The target was the anti-anti-sigma factor from Saccharopolyspora.

Target sequence: MPFAEFGRTEVPAPRTERSAEDLAPKAEKLSLRTTRPAPGVIVIEAAGILDMNSATQFAEAVRAHLTAATRTAVLDLSGLSFLSTDGVVVLMEAGHRALMRQANLVLVSQNRIVDRLLGILDITDRFTYASTADAAISAADATPALGEPVSRL

Starting minibinder: DFYSYYLESNGVVLILAAGPNKKGDLLLIVSLARNGHMYTLILKAPKGDERAHRLAEREAIRFLRRLLREAGIEDEEEIVRRYAEAIREVRAQ

Structure prediction before any mutation:
Amino acid sequence: MPFAEFGRTEVPAPRTERSAEDLAPKAEKLSLRTTRPAPGVIVIEAAGILDMNSATQFAEAVRAHLTAATRTAVLDLSGLSFLSTDGVVVLMEAGHRALMRQANLVLVSQNRIVDRLLGILDITDRFTYASTADAAISAADATPALGEPVSRL
Amino acid sequence: DFYSYYLESNGVVLILAAGPNKKGDLLLIVSLARNGHMYTLILKAPKGDERAHRLAEREAIRFLRRLLREAGIEDEEEIVRRYAEAIREVRAQ
């Protein structure tokens, strides 16, 4: 019920076809790692499950690390095994916070689950993408954050 | 063209958004987080479908009112009024 398109339902993560214990929720939660590979560049790597129970943890990490010194924030979502609509909302919030700080937000998704959900919502164009974290870091070194819009929410 | 409103108060985070997606559809987002849990409604209504737009606005406002009341947010009527105005402004574009 967290997402409603007129006539549509939320699309769950793909189910594996292994045994019943493979279908049980893993004990693993959202795992976050922050690095600062270059001046003004932060990378937040997210792995595991980004849903209604972990979305606030993700949002708090973005708020804590996206500071006045940040020029580019890279969100590496390649390690996510699940993304709910709650996760999408906090990604959009991250975009808003970056905009308010005149910083660029770049998603590294290399992740069919992420790409599919953003596509179902028709908001793929609300974000800027890089193929890898390294590509995002290299692009950030070449592009200063001077208040010029890169993407809009 | 995309309205965003973020409120953090008393352990509650409210996230509201309204605007067109790339295809021009009306996208409405109402989300509230508290006690480590998040409640979200996302509605997408086709461009040019005024009935769908009115229904989406009504559903989004109803959900927002419920969330604000359940969270005990003191500025409920002001927040609802501002979001309804923002939705109408987005629709008029």

All structures and binding outcomes described here were predicted by computer, and none was measured.

The first candidate carried E8D, in the binder's first strand, where Glu8 formed a salt bridge with the target's Arg63. It ranked lower than the starting design, which remained the reference (the best design so far). No reliable complex emerged, but aspartate is one carbon shorter and may have held its charge too far from Arg63.

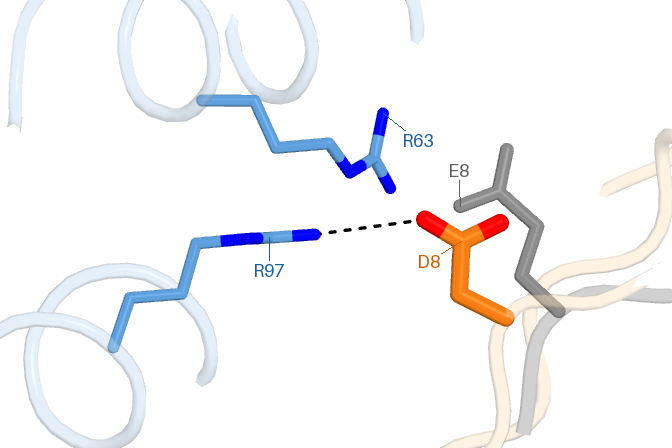
E8D is shown near Arg63 and Arg97, with the old side chain gray, the new one orange and target residues blue. In every panel, a dashed line is a polar contact in that particular model; the text goes by what most predictions agree on, which may be fewer bonds.

In the fourth strand, H37E replaced a histidine that lay against target Met52 and hydrogen-bonded to Asn53. The result was a predicted loss. The binder's placement became uncertain; possibly a carboxylate could not stand in for a ring that offered both flat packing and a hydrogen bond.

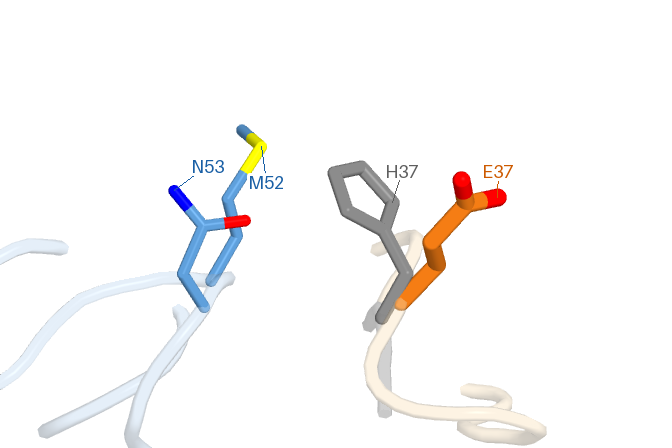
H37E is overlaid on the earlier design's pose, beside target Met52 and Asn53.

Y6R removed a first-strand tyrosine that rested on Glu93 and His96 of a target helix. This was predicted to destabilize the complex. The arginine's contacts could not be assigned with confidence, though the outcome suggested that the interface, as it then stood, depended on the aromatic ring.

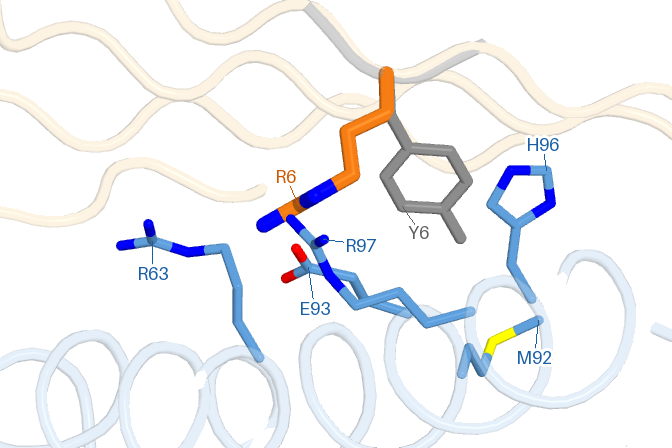
Y6R is overlaid on the earlier design's pose, near target Arg63, Glu93 and His96.

The binder's loop residue Lys23 leaned on target Asp122 and formed a salt bridge with it. The candidate with K23Y ranked lower and had no dependable docking arrangement. The positive charge probably mattered, especially as the binder's own Asp25 placed a like charge near Asp122.

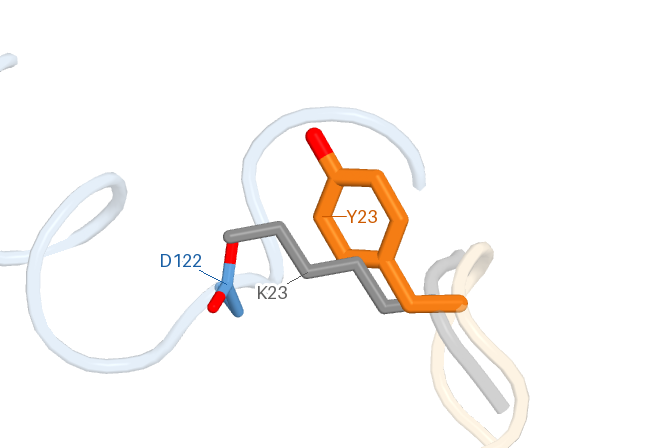
K23Y is overlaid on the earlier design's pose, next to target Asp122.

Y39R changed a fourth-strand tyrosine that only grazed target Asp86. It brought a large predicted gain and became the reference. Arg39 also made little contact with Asp86, but the binder shifted and its Lys22 came against target Asp122. A positive charge near an aspartate may have helped, although the local contacts did not explain so large an effect.

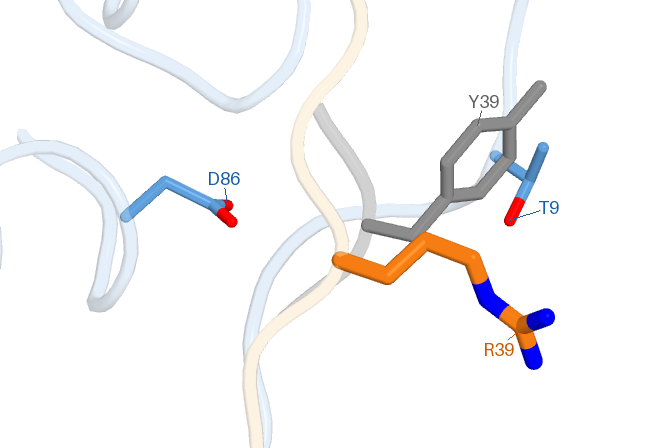
Y39R is shown with target Thr9 and Asp86.

With Arg39 in place, F2Q replaced a phenylalanine near the binder's N-terminus that touched target Met92 and Arg126. This candidate ranked far lower and could not be placed reliably. Polar glutamine was probably a poor substitute for a ring able to cover both methionine and the flat surface of arginine.

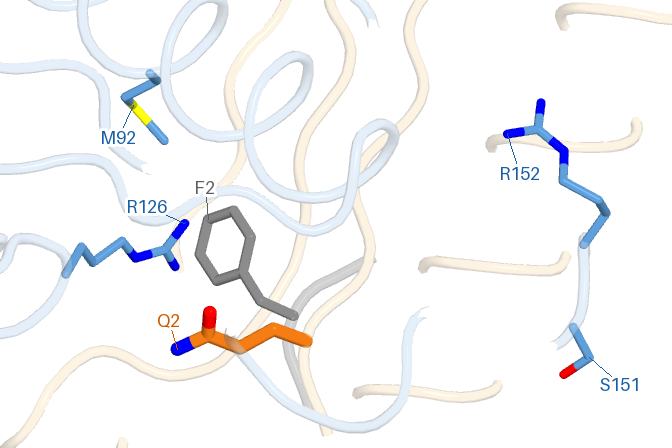
F2Q is shown with target Met92, Arg126, Ser151 and Arg152.

L55A shortened a leucine in the binder's first helix, which had touched target Phe6 in the starting design but had no consistent partner in the reference. It ranked higher and was carried forward. The binder shifted again, with Ala55 now against Phe6. The smaller side chain may have let the helix settle differently against that ring.

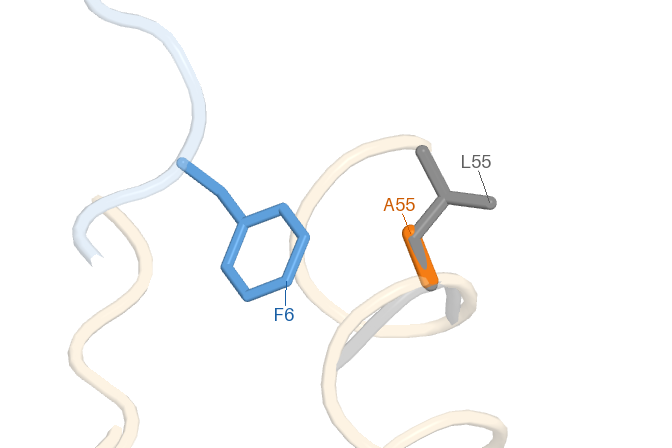
L55A is shown beside target Phe6, with the old binder overlaid on the new pose.

S4F replaced a first-strand serine that made no lasting contact with the target. It was predicted to stabilize the complex greatly and joined Y39R and L55A in the reference. Phe4 lay across target Glu93 and His96, while the binder's Tyr6 gained contact with target Arg63. The ring likely covered helix surface that serine was too small to reach.

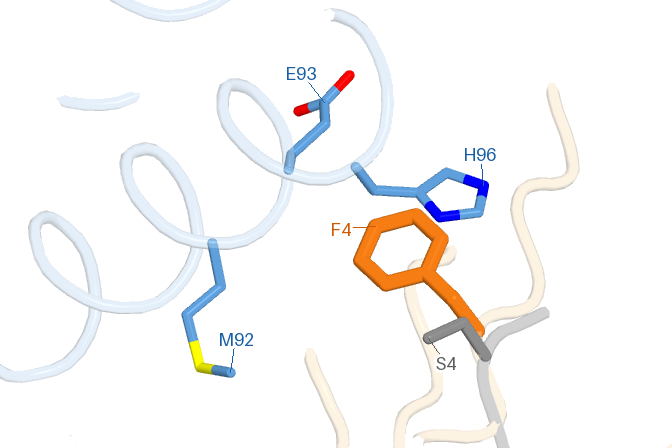
S4F is shown with target Met92, Glu93 and His96.

F2M exchanged the ring resting on target Met92 and Arg126 for a flexible nonpolar chain. The ranking was essentially unchanged. Met2 touched Arg126 but not Met92, and the binder's Pro20 gained a backbone hydrogen bond to Arg126. A hydrophobic chain apparently sufficed, perhaps helped by that bond. The reference kept Phe2.

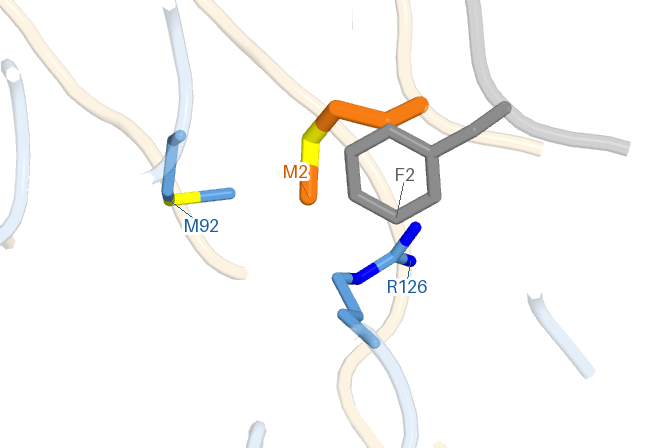
F2M is shown with target Met92 and Arg126.

Y6R was tried again, now with Tyr6 lying against target Arg63 and Glu93. This time it ranked level with the reference and was not retained. Arg6 formed a salt bridge with Glu93 but also pressed against the like-charged Arg63. The binder moved, and its Phe4 traded target Glu93 for Met92. Attraction and repulsion may have cancelled, and the intervening replacements, perhaps nearby Phe4 especially, may have made the tyrosine dispensable.

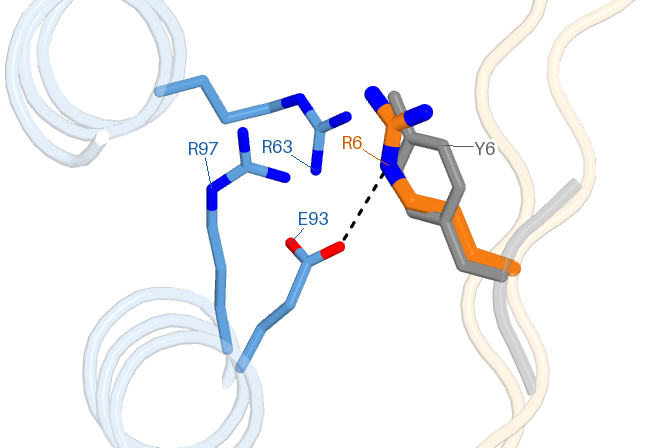
Y6R is shown with target Arg63, Glu93 and Arg97.

A56M enlarged a first-helix alanine that touched target Phe6. Neither a gain nor a loss was predicted, so alanine stayed. Met56 still met Phe6, and the binder's Leu41 and Lys44 picked up contacts with target Pro2 and Phe3, respectively. There seemed to be room for a longer chain, but additional contacts alone did not make a better design.

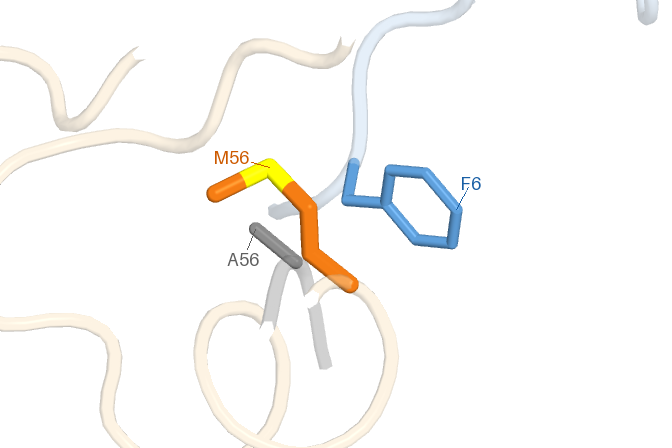
A56M is shown beside target Phe6.

F2R put a positive charge where Phe2 had contacted target Met92 and Arg126. The candidate ranked lower. Arg2 found no stable partner, and new hydrogen bonds from binder Tyr6 to target Arg97 and from the binder's Pro20 backbone to Arg126 did not compensate. Together with the glutamine and methionine results, this pointed to a need for nonpolar packing, with repulsion from Arg126 a possible added cost.

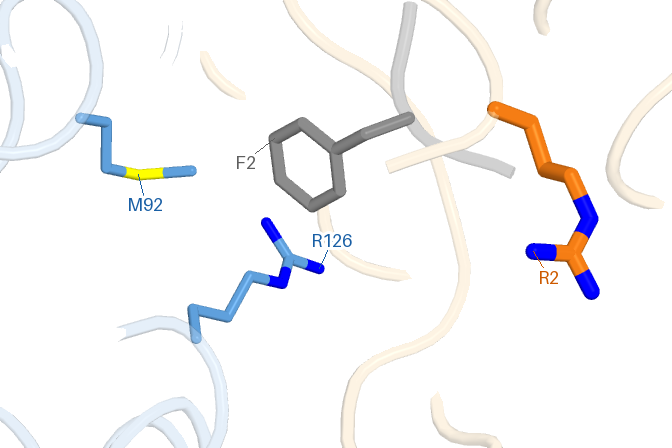
F2R is shown with target Met92 and Arg126.

F4Y added a hydroxyl to the ring lying on target Glu93 and His96. Predicted stability hardly changed, and Phe4 was kept. Tyr4 retained only the His96 contact, while the binder's Met38 lost touch with target Val89. An aromatic ring against His96, common to both versions, was plausibly the useful feature.

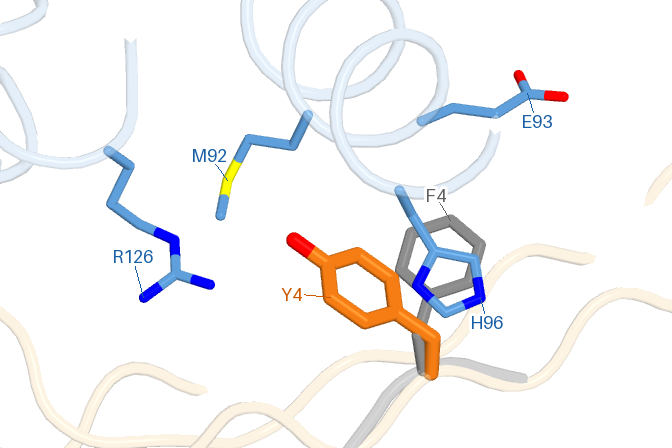
F4Y is shown with target Met92, Glu93, His96 and Arg126.

In the binder's first helix, E59M removed the charge from a residue bordering target Phe6. It ranked about the same, leaving the reference unchanged. Methionine touched Phe6 as glutamate had, suggesting that the carbon portion of either side chain could serve.

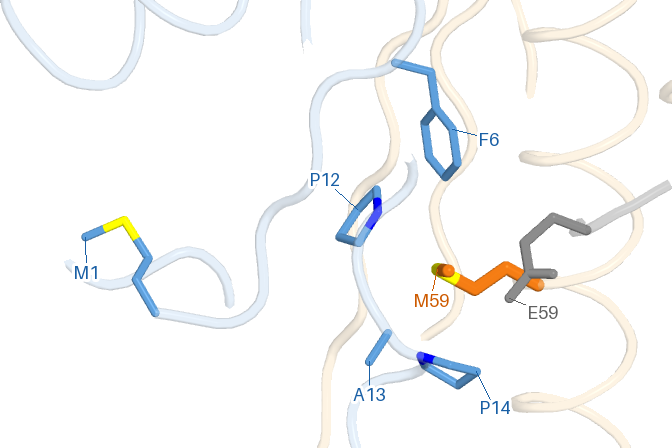
E59M is shown with target Met1, Phe6, Pro12, Ala13 and Pro14.

A55E placed a longer, charged residue where alanine met target Phe6. The predicted effect was neutral, and Ala55 remained. Glu55 also touched Phe6, and binder Leu41 gained contact with target Pro2. Small size alone therefore seemed not to explain the L55A result; leucine's branched shape may have fitted less well than either alanine or a flexible glutamate.

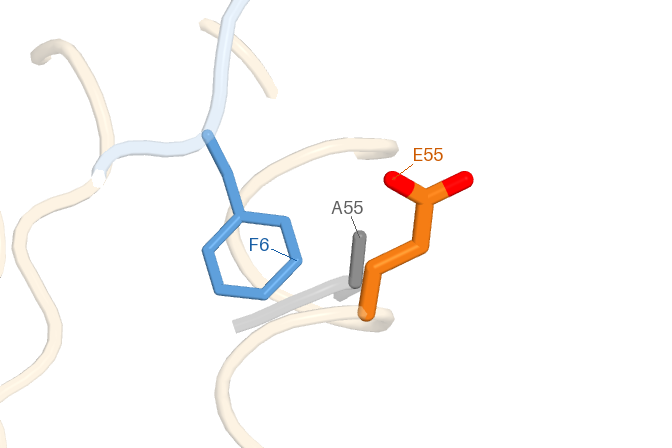
A55E is shown beside target Phe6.

I42H altered a fourth-strand residue whose backbone hydrogen-bonded to target Pro2 and Ala4, and whose side chain nestled among Phe3, Thr85 and Leu121. A large predicted loss followed, with no trustworthy model of the complex. Flat, polar histidine probably fitted this mostly hydrophobic pocket badly and may also have disturbed the strand pairing.

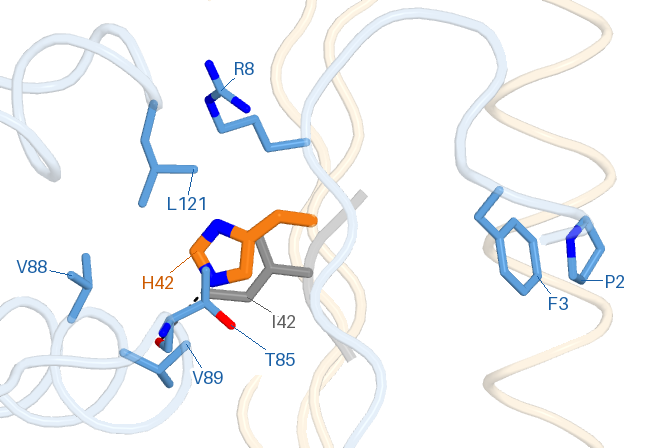
I42H is shown among target residues including Pro2, Phe3, Thr85 and Leu121.

G36R added a long side chain at a loop glycine that only brushed target Met52, Asn53 and Thr56. The candidate ranked alongside the reference and was not adopted. Arg36 lay against Thr56 and formed a salt bridge with target Glu60, and binder Met38 reached target Ala55. The cost of ordering arginine, or of losing glycine's freedom in the loop, may have offset these contacts.

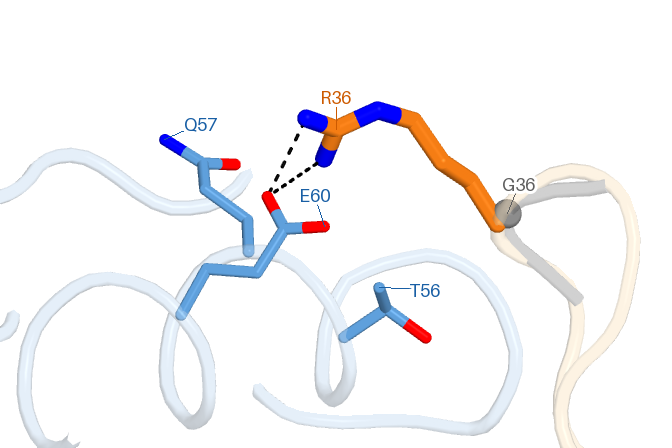
G36R is shown with target Thr56, Gln57 and Glu60.

The best design overall carried S4F/Y39R/L55A. It ranked far higher than the start, and its interface was predicted with confidence.

Final sequence: DFYFYYLESNGVVLILAAGPNKKGDLLLIVSLARNGHMRTLILKAPKGDERAHRAAEREAIRFLRRLLREAGIEDEEEIVRRYAEAIREVRAQ

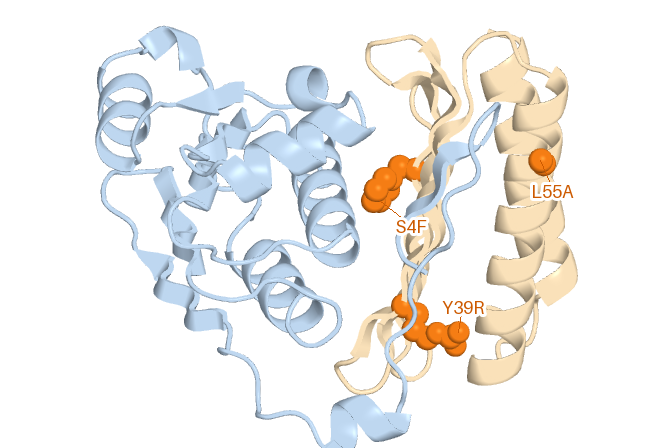
The final complex is shown with the target pale blue, the binder pale orange and the side chains of S4F/Y39R/L55A as orange spheres.

The predictions favored a binder whose fourth strand paired with the target's N-terminal segment through the backbones of Ile42 and Lys44. Hydrophobic Ile42 sat among target Phe3, Thr85 and Leu121, while Lys44 formed salt bridges with target Glu5 and Asp122. Binder Ile15, Ile29 and Met38 covered the target helix around Val89, though they were never varied. Nearby, the preference was for an aromatic ring at binder position 4 and phenylalanine or methionine at position 2. Arginine was favored over tyrosine at 39, and alanine over leucine at 55, where glutamate also served. Positions 56 and 59, likewise facing target Phe6, accepted methionine without benefit.

The predictions argued against the polar replacements tried at binder positions 2 and 42, shortening Glu8, making His37 acidic, and trading the charge of Lys23 for tyrosine. Tyr6 could give way to arginine only in the improved design, and new salt bridges from positions 6 and 36 brought no predicted gain.